The surface in question, on a bacterial type II toxin of the RelE/ParE family, poses a mixed chemical problem. The edge of a beta strand offers backbone hydrogen bonds, while hydrophobic and charged side chains lie interspersed around it, so a binder has to cover the former without leaving the latter buried and unpaired.

The target sequence: MAYQITIRKRAVKILEDINEPFYSKIKKAVYSLADNPRPTGYKKLKGRNGYRIRVSNYRIIYEVFDDVLLVDVITLGHRKDIY

The starting minibinder, 94 residues long: MFEVEFKPKTNMLLVEVLEPGVDSFALYDVPKLNYSDKDIKERKNFIKKEFEKAKKKLEKKKGKVDSSKDFAKIILAAKKPVEKKLEEIVKRNQ

Backbone model:
Amino acid sequence: MAYQITIRKRAVKILEDINEPFYSKIKKAVYSLADNPRPTGYKKLKGRNGYRIRVSNYRIIYEVFDDVLLVDVITLGHRKDIY
Amino acid sequence: MFEVEFKPKTNMLLVEVLEPGVDSFALYDVPKLNYSDKDIKERKNFIKKEFEKAKKKLEKKKGKVDSSKDFAKIILAAKKPVEKKLEEIVKRNQ
Repeated sequence: MAYQITIRKRAVKILEDINEPFYSKIKKAVYSLADNPRPTGYKKLKGRNGYRIRVSNYRIIYEVFDDVLLVDVITLGHRKDIY
Repeated sequence: MFEVEFKPKTNMLLVEVLEPGVDSFALYDVPKLNYSDKDIKERKNFIKKEFEKAKKKLEKKKGKVDSSKDFAKIILAAKKPVEKKLEEIVKRNQ
């Protein structure tokens, strides 16, 4: 059964500043989590709940709530922008 | 309470849950098209109505709806009818 995607306000702000072609690639990867929240190349985060996938120089940080079929996109990270 | 926002710069359709402690949007994929003003208003109103309908249905089953897991269930219940309406509006604007 397909998951519903939610996205944190912070992640929306980061997406608004990303130019093509990366914006479309990231958006496609986010929507694909609805069909498979643990796609090839996913990694479970160390020391916290959640997962990450990589899209070009970006990482998508998200949580999965299987009991309510929800994927919550928490933030986007560029290779050195962790703070 | 639910508000519908379209972000034209990023082409994202977002539904905000206006409750304390909820800082996420429900995200819907919509193609970039020149939507008529009538169709923009129609999708906003339809989505608001579907979320309120899902909220009322959950309230009948369990009583008071709080801000956490219940809103996730409301968002999930609204997914299919909202996606169907979006497909209709997309077709009318292609």

All structures and binding effects here are computed rather than measured.

At the start, the binder's third strand pairs with the target's strand at Ile5 and Ile7. Its first two strands and their connecting loop meet the target's helices, and its second helix lies against target Gln4 and Val68. Each round makes swaps in the incumbent, the best binder so far, and they are carried forward only if predicted binding improves.

Once D23A+Y28F+L76K is in the sequence, predicted affinity is far lower. In the incumbent, binder Asp23 forms a salt bridge from a loop to target Arg8, binder Tyr28 rests on target Gln4, and binder Leu76 grazes target Val68 and Leu69. Alanine cannot keep that bridge, but the variant has no reliable pose, and the blame cannot be divided among the swaps.

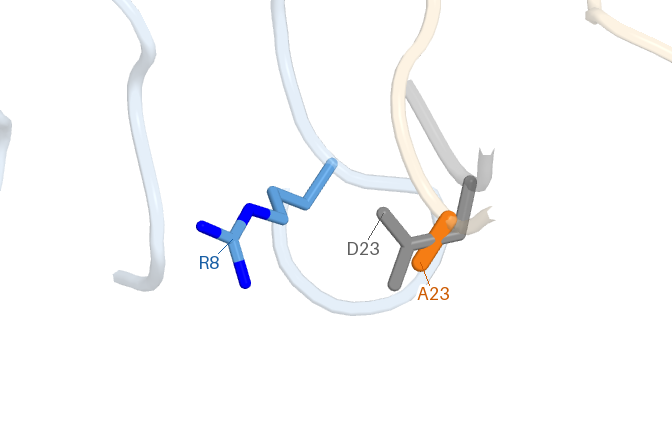
D23A beside target Arg8, with the old side chain in gray, the new one in orange and the target in blue. In every panel, a dashed line is a polar contact in that particular model; some don't hold up in repeat predictions, and the text doesn't count them.

With L14F+Y28F+D29T, the binder's modelled hold loosens sharply. Binder Leu14, on the second strand, had packed against target Val12, and binder Asp29, on the third, against target Tyr31. The new complex is too uncertain to interpret. This round shares Y28F with the previous one, which casts suspicion on losing the hydroxyl without isolating its effect.

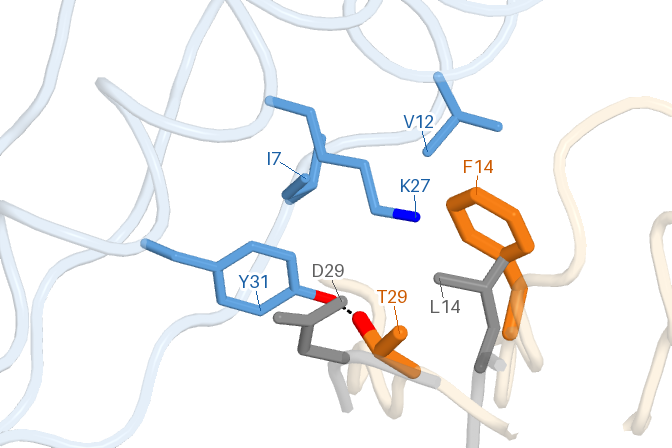
L14F+D29T with target Ile7, Val12, Lys27 and Tyr31.

As for L76R, the binder is predicted to bind better. Leucine on the second helix only brushed the target, whereas arginine hydrogen-bonds to the backbone of target Val68. A long side chain tipped with donors plausibly suits this loop's exposed carbonyls. Elsewhere, binder Asp29 gains a salt bridge to target Lys27 and binder Ala72 meets target Leu70, while binder Leu27 loses a backbone hydrogen bond to target Gln4. This variant becomes the incumbent.

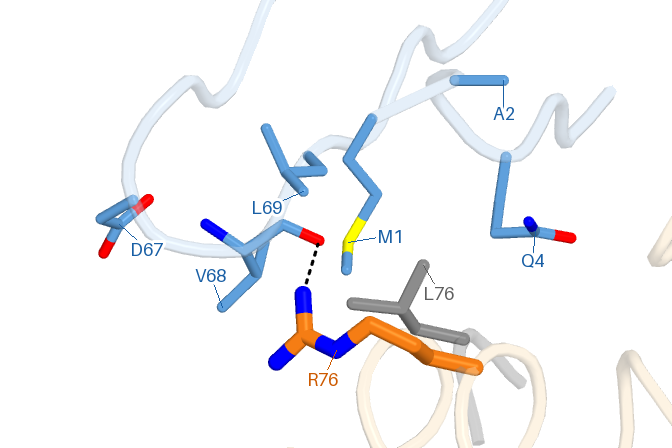
L76R with target Ala2, Gln4, Asp67, Val68 and Leu69.

Next comes F25V+I75Q+R76K, and computed binding worsens greatly. Binder Phe25 had covered target Ile7, Lys9 and Val12, binder Ile75 had leaned on target Gln4, and binder Arg76 had reached the target's loop. The swaps make these side chains smaller, more polar and poorer in donors, respectively, but no dependable structure emerges to show which matters.

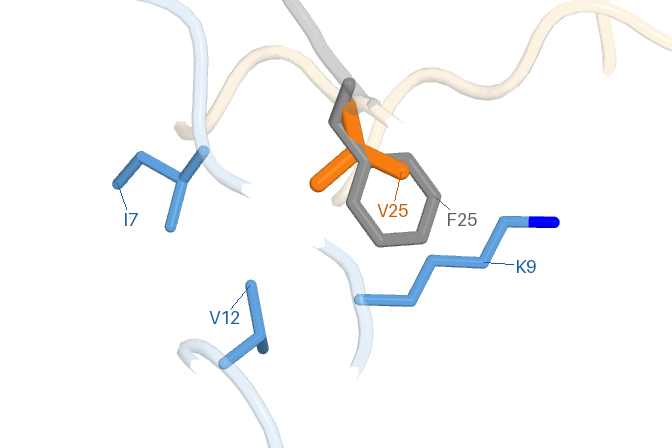
F25V with target Ile7, Lys9 and Val12.

Once A26I+A72G is in place, affinity is expected to be higher. On the binder's third strand, Ala26 hardly reached target Ile5 and Thr6, and the larger isoleucine packs against target Gln4. On its second helix, Gly72 gives up alanine's packing and only skims target Val68. Binder Leu27 regains its hydrogen bond to target Gln4, although binder Asp29 and Arg76 lose their polar links. Adding bulk at one site and removing it at another may let the binder settle differently. Both swaps enter the incumbent, with neither credited alone.

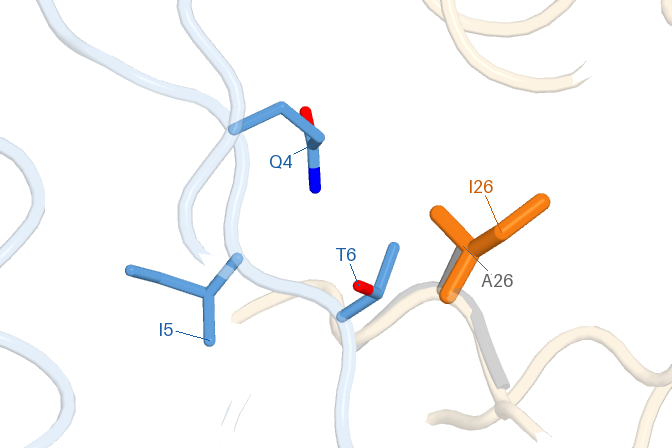
A26I with target Gln4, Ile5 and Thr6.

With F25V alone, the predicted hold loosens greatly. Valine keeps the backbone pairing with target Ile7 and the contact with target Lys9, but falls short of target Val12. Binder Met12 also leaves target Leu15, and binder Ser24 leaves target Arg8. In this background, the lost packing seems to outweigh new salt bridges to target Asp17 and Lys27.

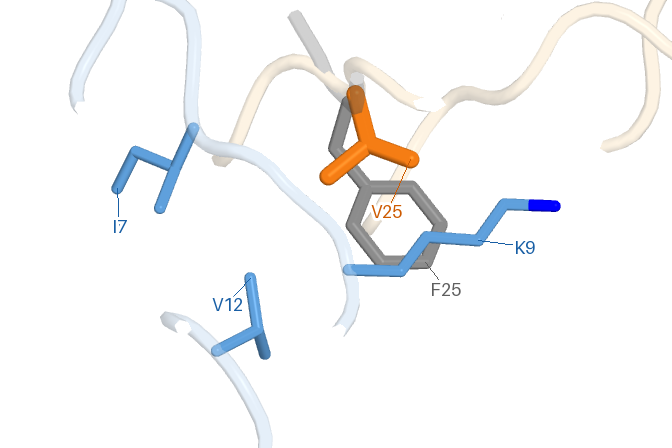
F25V beside target Ile7, Lys9 and Val12.

As for S68I, the binder ends up binding far worse in the prediction. Binder Ser68, on the second helix, had no lasting contact, while isoleucine reaches target Phe65 and Leu70, and neighboring binder Lys69 engages target Phe65 and Asp67. These local gains do not explain the result. The cost may lie farther off, where the binder again loses its packing against target Leu15 and Arg8.

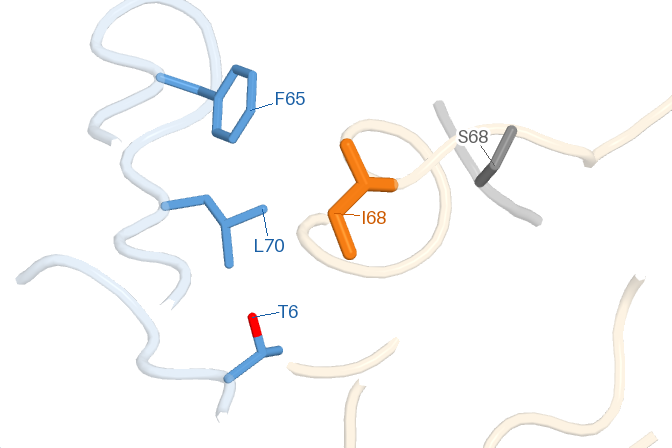
S68I with target Thr6, Phe65 and Leu70, the old binder superimposed on the new pose.

The swap in this round is S24E, and modelled binding worsens severely. Binder Ser24, on the third strand, had lain against target Arg8 and hydrogen-bonded to target Asp72. Glutamate would bring extra length and a negative charge toward that aspartate. Repulsion is a reasonable inference, though the variant cannot be placed with confidence.

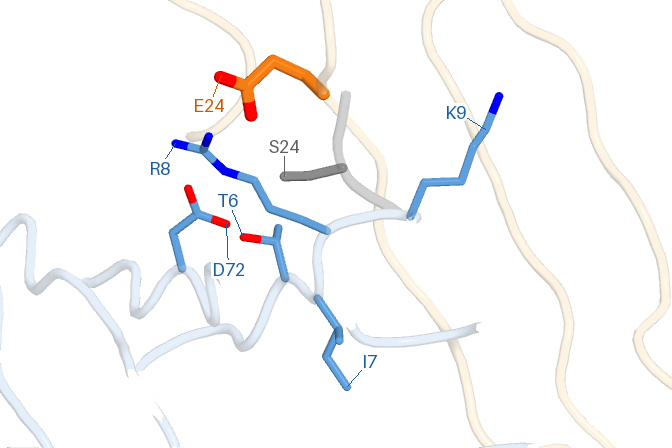
S24E with target Thr6, Arg8 and Asp72.

Once F71D is in the sequence, computed affinity is much lower. The ring of binder Phe71 had extended from the second helix onto target Thr6, and aspartate finds no stable partner. The swap probably trades useful nonpolar cover for a charge that is costly to shield from water.

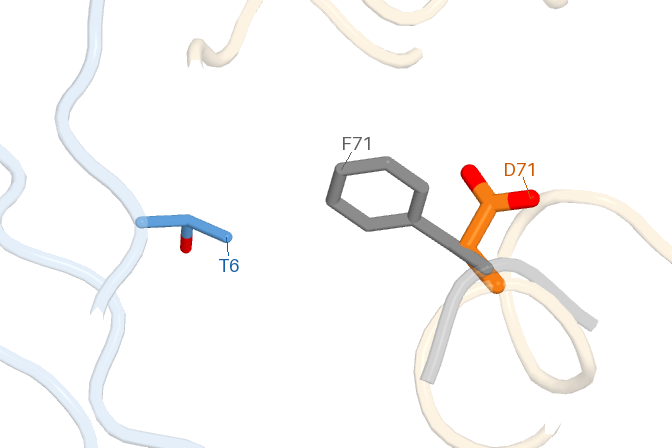
F71D with target Thr6.

With S24G+F25V, the hold is predicted to loosen drastically. Glycine removes the hydroxyl that bonded to target Asp72 and may make the strand more flexible, while valine repeats a swap already unfavorable in this incumbent. No trustworthy pose results, and glycine's own share is unknown.

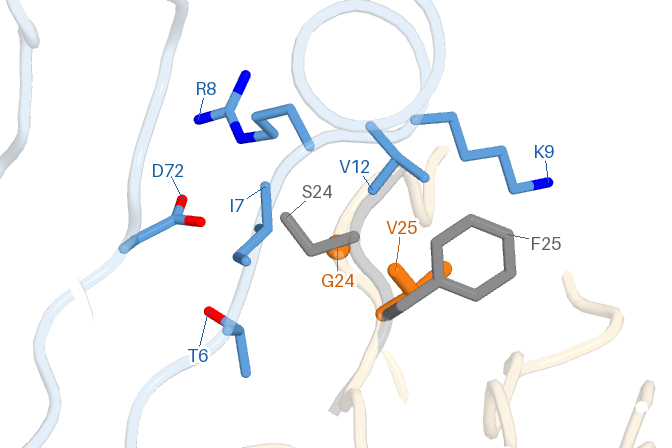
S24G+F25V with target Ile7, Arg8, Lys9, Val12 and Asp72.

As for D23Q, predicted binding ends up far worse. In the incumbent, binder Asp23 makes a backbone hydrogen bond with target Lys9, which glutamine could in principle keep, so that contact does not explain the loss. The negative charge near target Arg8 may matter, but the variant's placement is too doubtful to tell.

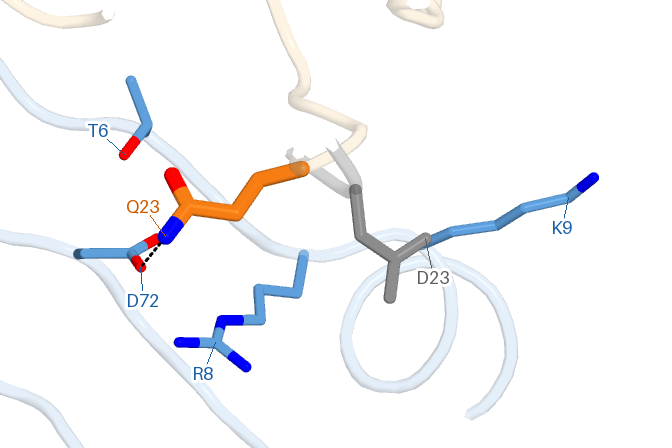
D23Q with target Thr6, Arg8, Lys9 and Asp72.

The pair considered here is S24G+I75Q, and computed binding falls steeply. The binder again loses its serine hydroxyl beside target Asp72, and a flexible amide replaces the hydrophobic side chain resting on target Gln4. Either could hurt, and there is no credible complex to inspect.

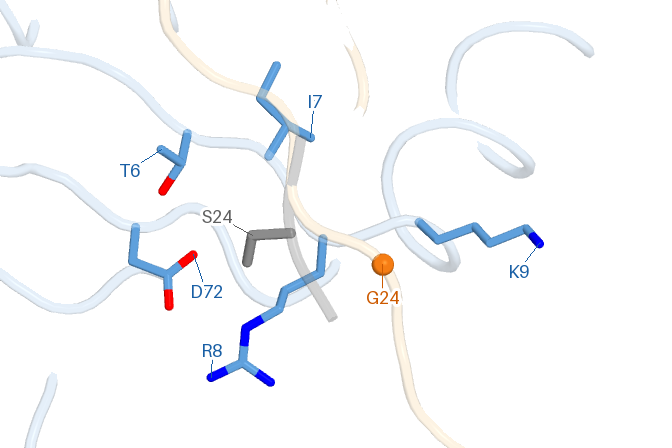
S24G with target Thr6, Arg8 and Asp72.

Once I26Y is introduced, expected affinity is far lower. Binder Ile26 had fitted against target Gln4. A long, rigid aromatic group may be too large for this spot beside the paired strands, though without a settled pose that remains conjecture.

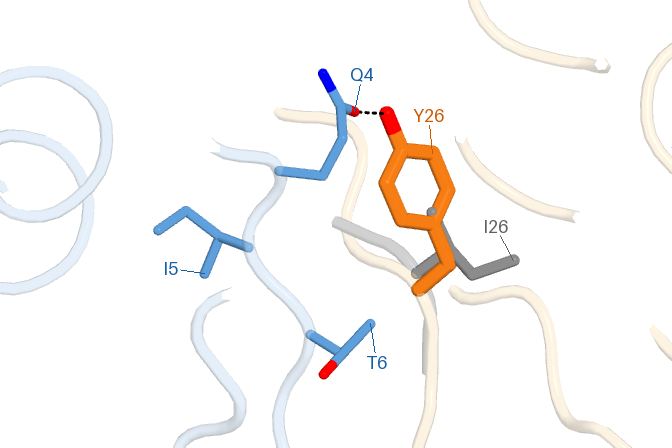
I26Y with target Gln4, Ile5 and Thr6.

With F25V+I26A+S68I, the modelled hold tightens. Binder Val25 keeps its backbone bond to target Ile7 and its contact with target Lys9, and the restored binder Ala26 withdraws from target Gln4. Binder Ile68 now packs against target Thr6, Phe65 and Asp72. Binder Lys9 and Asp29 gain salt bridges to target Asp17 and Lys27, respectively.

F25V and S68I were each strongly unfavorable alone, yet this combination becomes the incumbent. Perhaps smaller side chains on the strand let the helix seat its isoleucine differently. Packing against target Leu15 and Arg8 disappears here too, so that loss cannot by itself account for the earlier results.

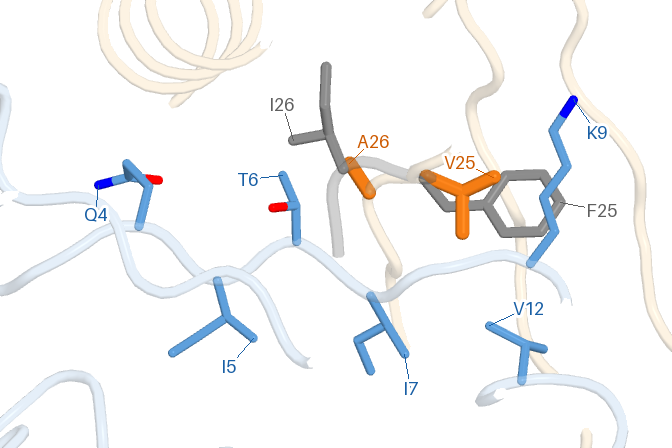
F25V+I26A with target Gln4, Ile5, Ile7, Lys9 and Val12.

As for D23P+D29L, the binder is expected to bind much worse. Proline touches target Arg8 but lacks an amide hydrogen, and this position's backbone bond to target Lys9 disappears. Leucine forfeits the salt bridge to target Lys27. Binder Ser24 and Ala26 now pair with target Lys9 and Ile7, suggesting that the strand slips by one residue, and the bridges to target Glu16 and Asp17 break.

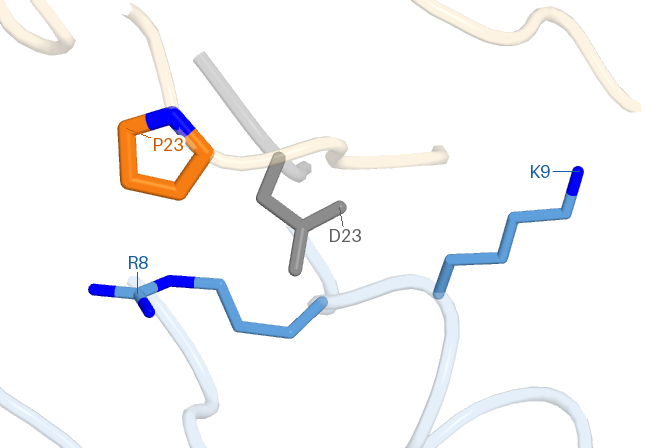
D23P with target Arg8 and Lys9.

This round concerns S24N+L27F, and predicted binding worsens markedly. Binder Asn24 retains the hydrogen bond to target Asp72. Binder Phe27 keeps leucine's contact with target Ile7 and adds target Ile5 and Tyr31. The contacts offer no explanation, a reminder that touching more of the target need not help.

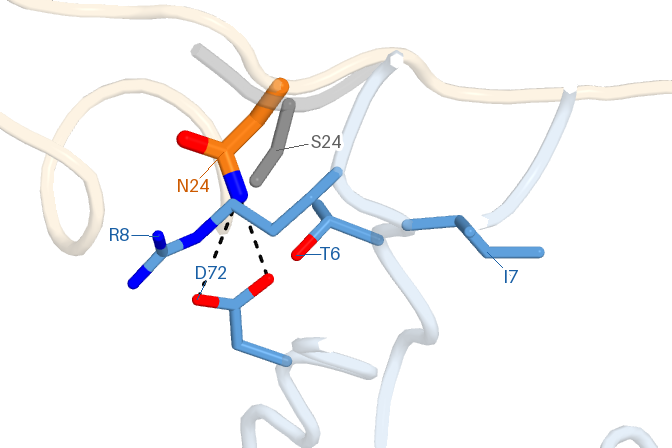
S24N with target Thr6, Ile7, Arg8 and Asp72.

Once K7Y+D29E+R76K is in the sequence, modelled affinity is far lower. On the binder's first strand, Tyr7 replaces a salt bridge to target Glu16 with simple packing, while binder Glu29 preserves the bridge to target Lys27. Binder Lys76 still touches target Gln4 but loses arginine's hydrogen bonds to the backbone of target Ala2, Val68 and Leu69. Lysine probably cannot match the spread of donors on a guanidinium group, although that swap is not isolated.

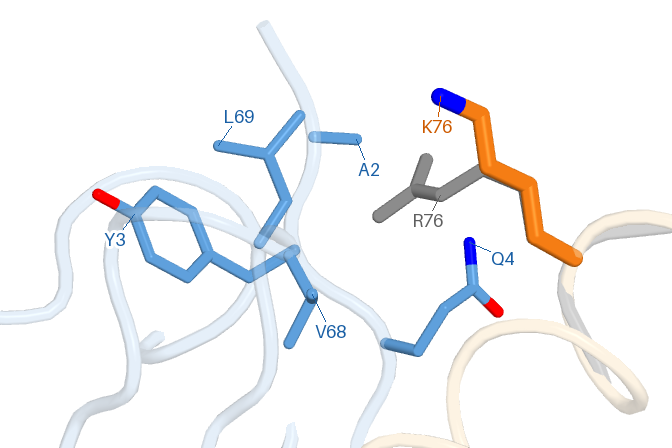
R76K with target Ala2, Gln4, Val68 and Leu69.

With K69A+G72I, the computed hold loosens greatly. Binder Lys69 had laid its chain across target Phe65 and Val68 and paired its charge with target Asp67, and alanine does neither. Binder Ile72 reaches target Leu70, but binder Ile68 loses its packing, as though the added bulk pushes the helix out of position.

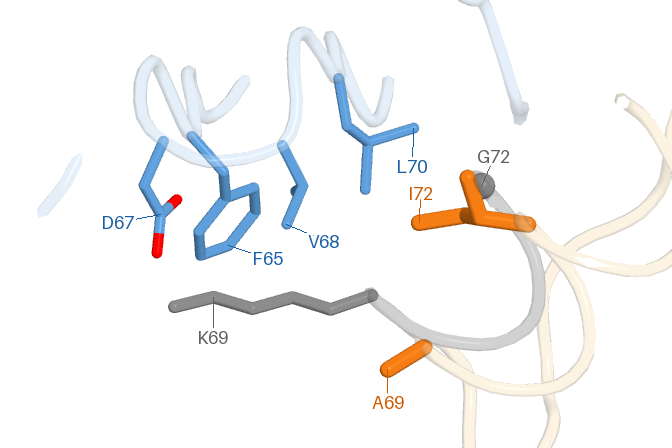
K69A+G72I with target Phe65, Asp67, Val68 and Leu70.

As for T10W+M12Y+L27M, the binder is predicted to bind about as well as before. In the binder's loop, Thr10 had touched target Glu16 and Tyr23; tryptophan spreads over target Asn19, Glu20 and Tyr23 and hydrogen-bonds to the backbone of target Ile18. Binder Tyr12 engages target Tyr23, Ser24 and Lys27, where methionine made little contact, and binder Met27 adds target Val12. Salt bridges to target Lys9 and Asp17 are lost, possibly cancelling these gains, and the incumbent stays.

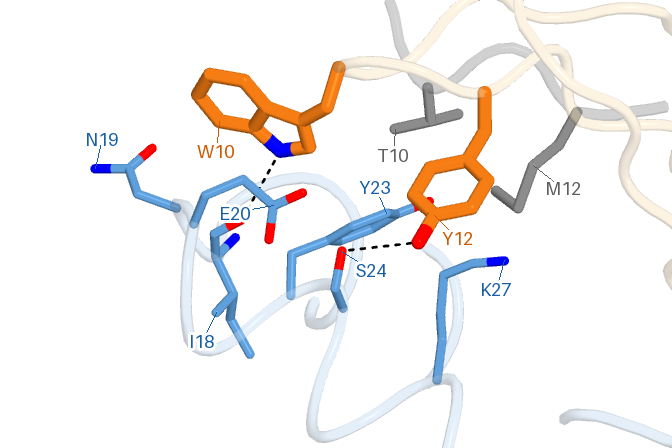
T10W+M12Y with target Ile18, Asn19, Glu20, Tyr23, Ser24 and Lys27, the old binder superimposed on the new pose.

The best design overall therefore carries F25V+S68I+A72G+L76R, with position 26 back at its original alanine. It is predicted to bind far better than the start, through a confidently modelled interface.

Its sequence: MFEVEFKPKTNMLLVEVLEPGVDSVALYDVPKLNYSDKDIKERKNFIKKEFEKAKKKLEKKKGKVDSIKDFGKIIRAAKKPVEKKLEEIVKRNQ

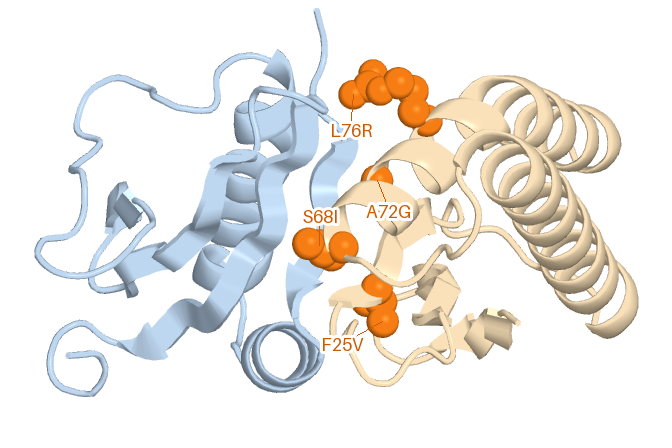
The whole final complex, with the target in pale blue, the binder in pale orange and side chains that differ from the start as orange spheres.

For this target, the predictions favor a binder strand held in register, with the backbones of binder Asp23 and Val25 bonded to target Lys9 and Ile7. Alongside, they favor a small hydrogen-bonding serine at binder position 24 facing target Asp72, and a nonpolar side chain such as leucine at 27 over target Ile7. Complementary charges border the strand, with binder Lys7, Lys9, Glu16 and Asp29 meeting target Glu16, Asp17, Lys9 and Lys27, respectively.

On the binder's second helix, the preferred pattern is hydrophobic packing from Ile68, Phe71 and Ile75, little bulk at 72, lysine at 69 for target Phe65 and Asp67, and arginine at 76 for the target's loop backbone. Binder Val25 and Ile68 are favored as a set with Ala26, but not singly beside Ile26. The predictions argue against replacing binder Asp23, putting a negative charge at binder position 24 or 71, or placing a large aromatic ring at 26.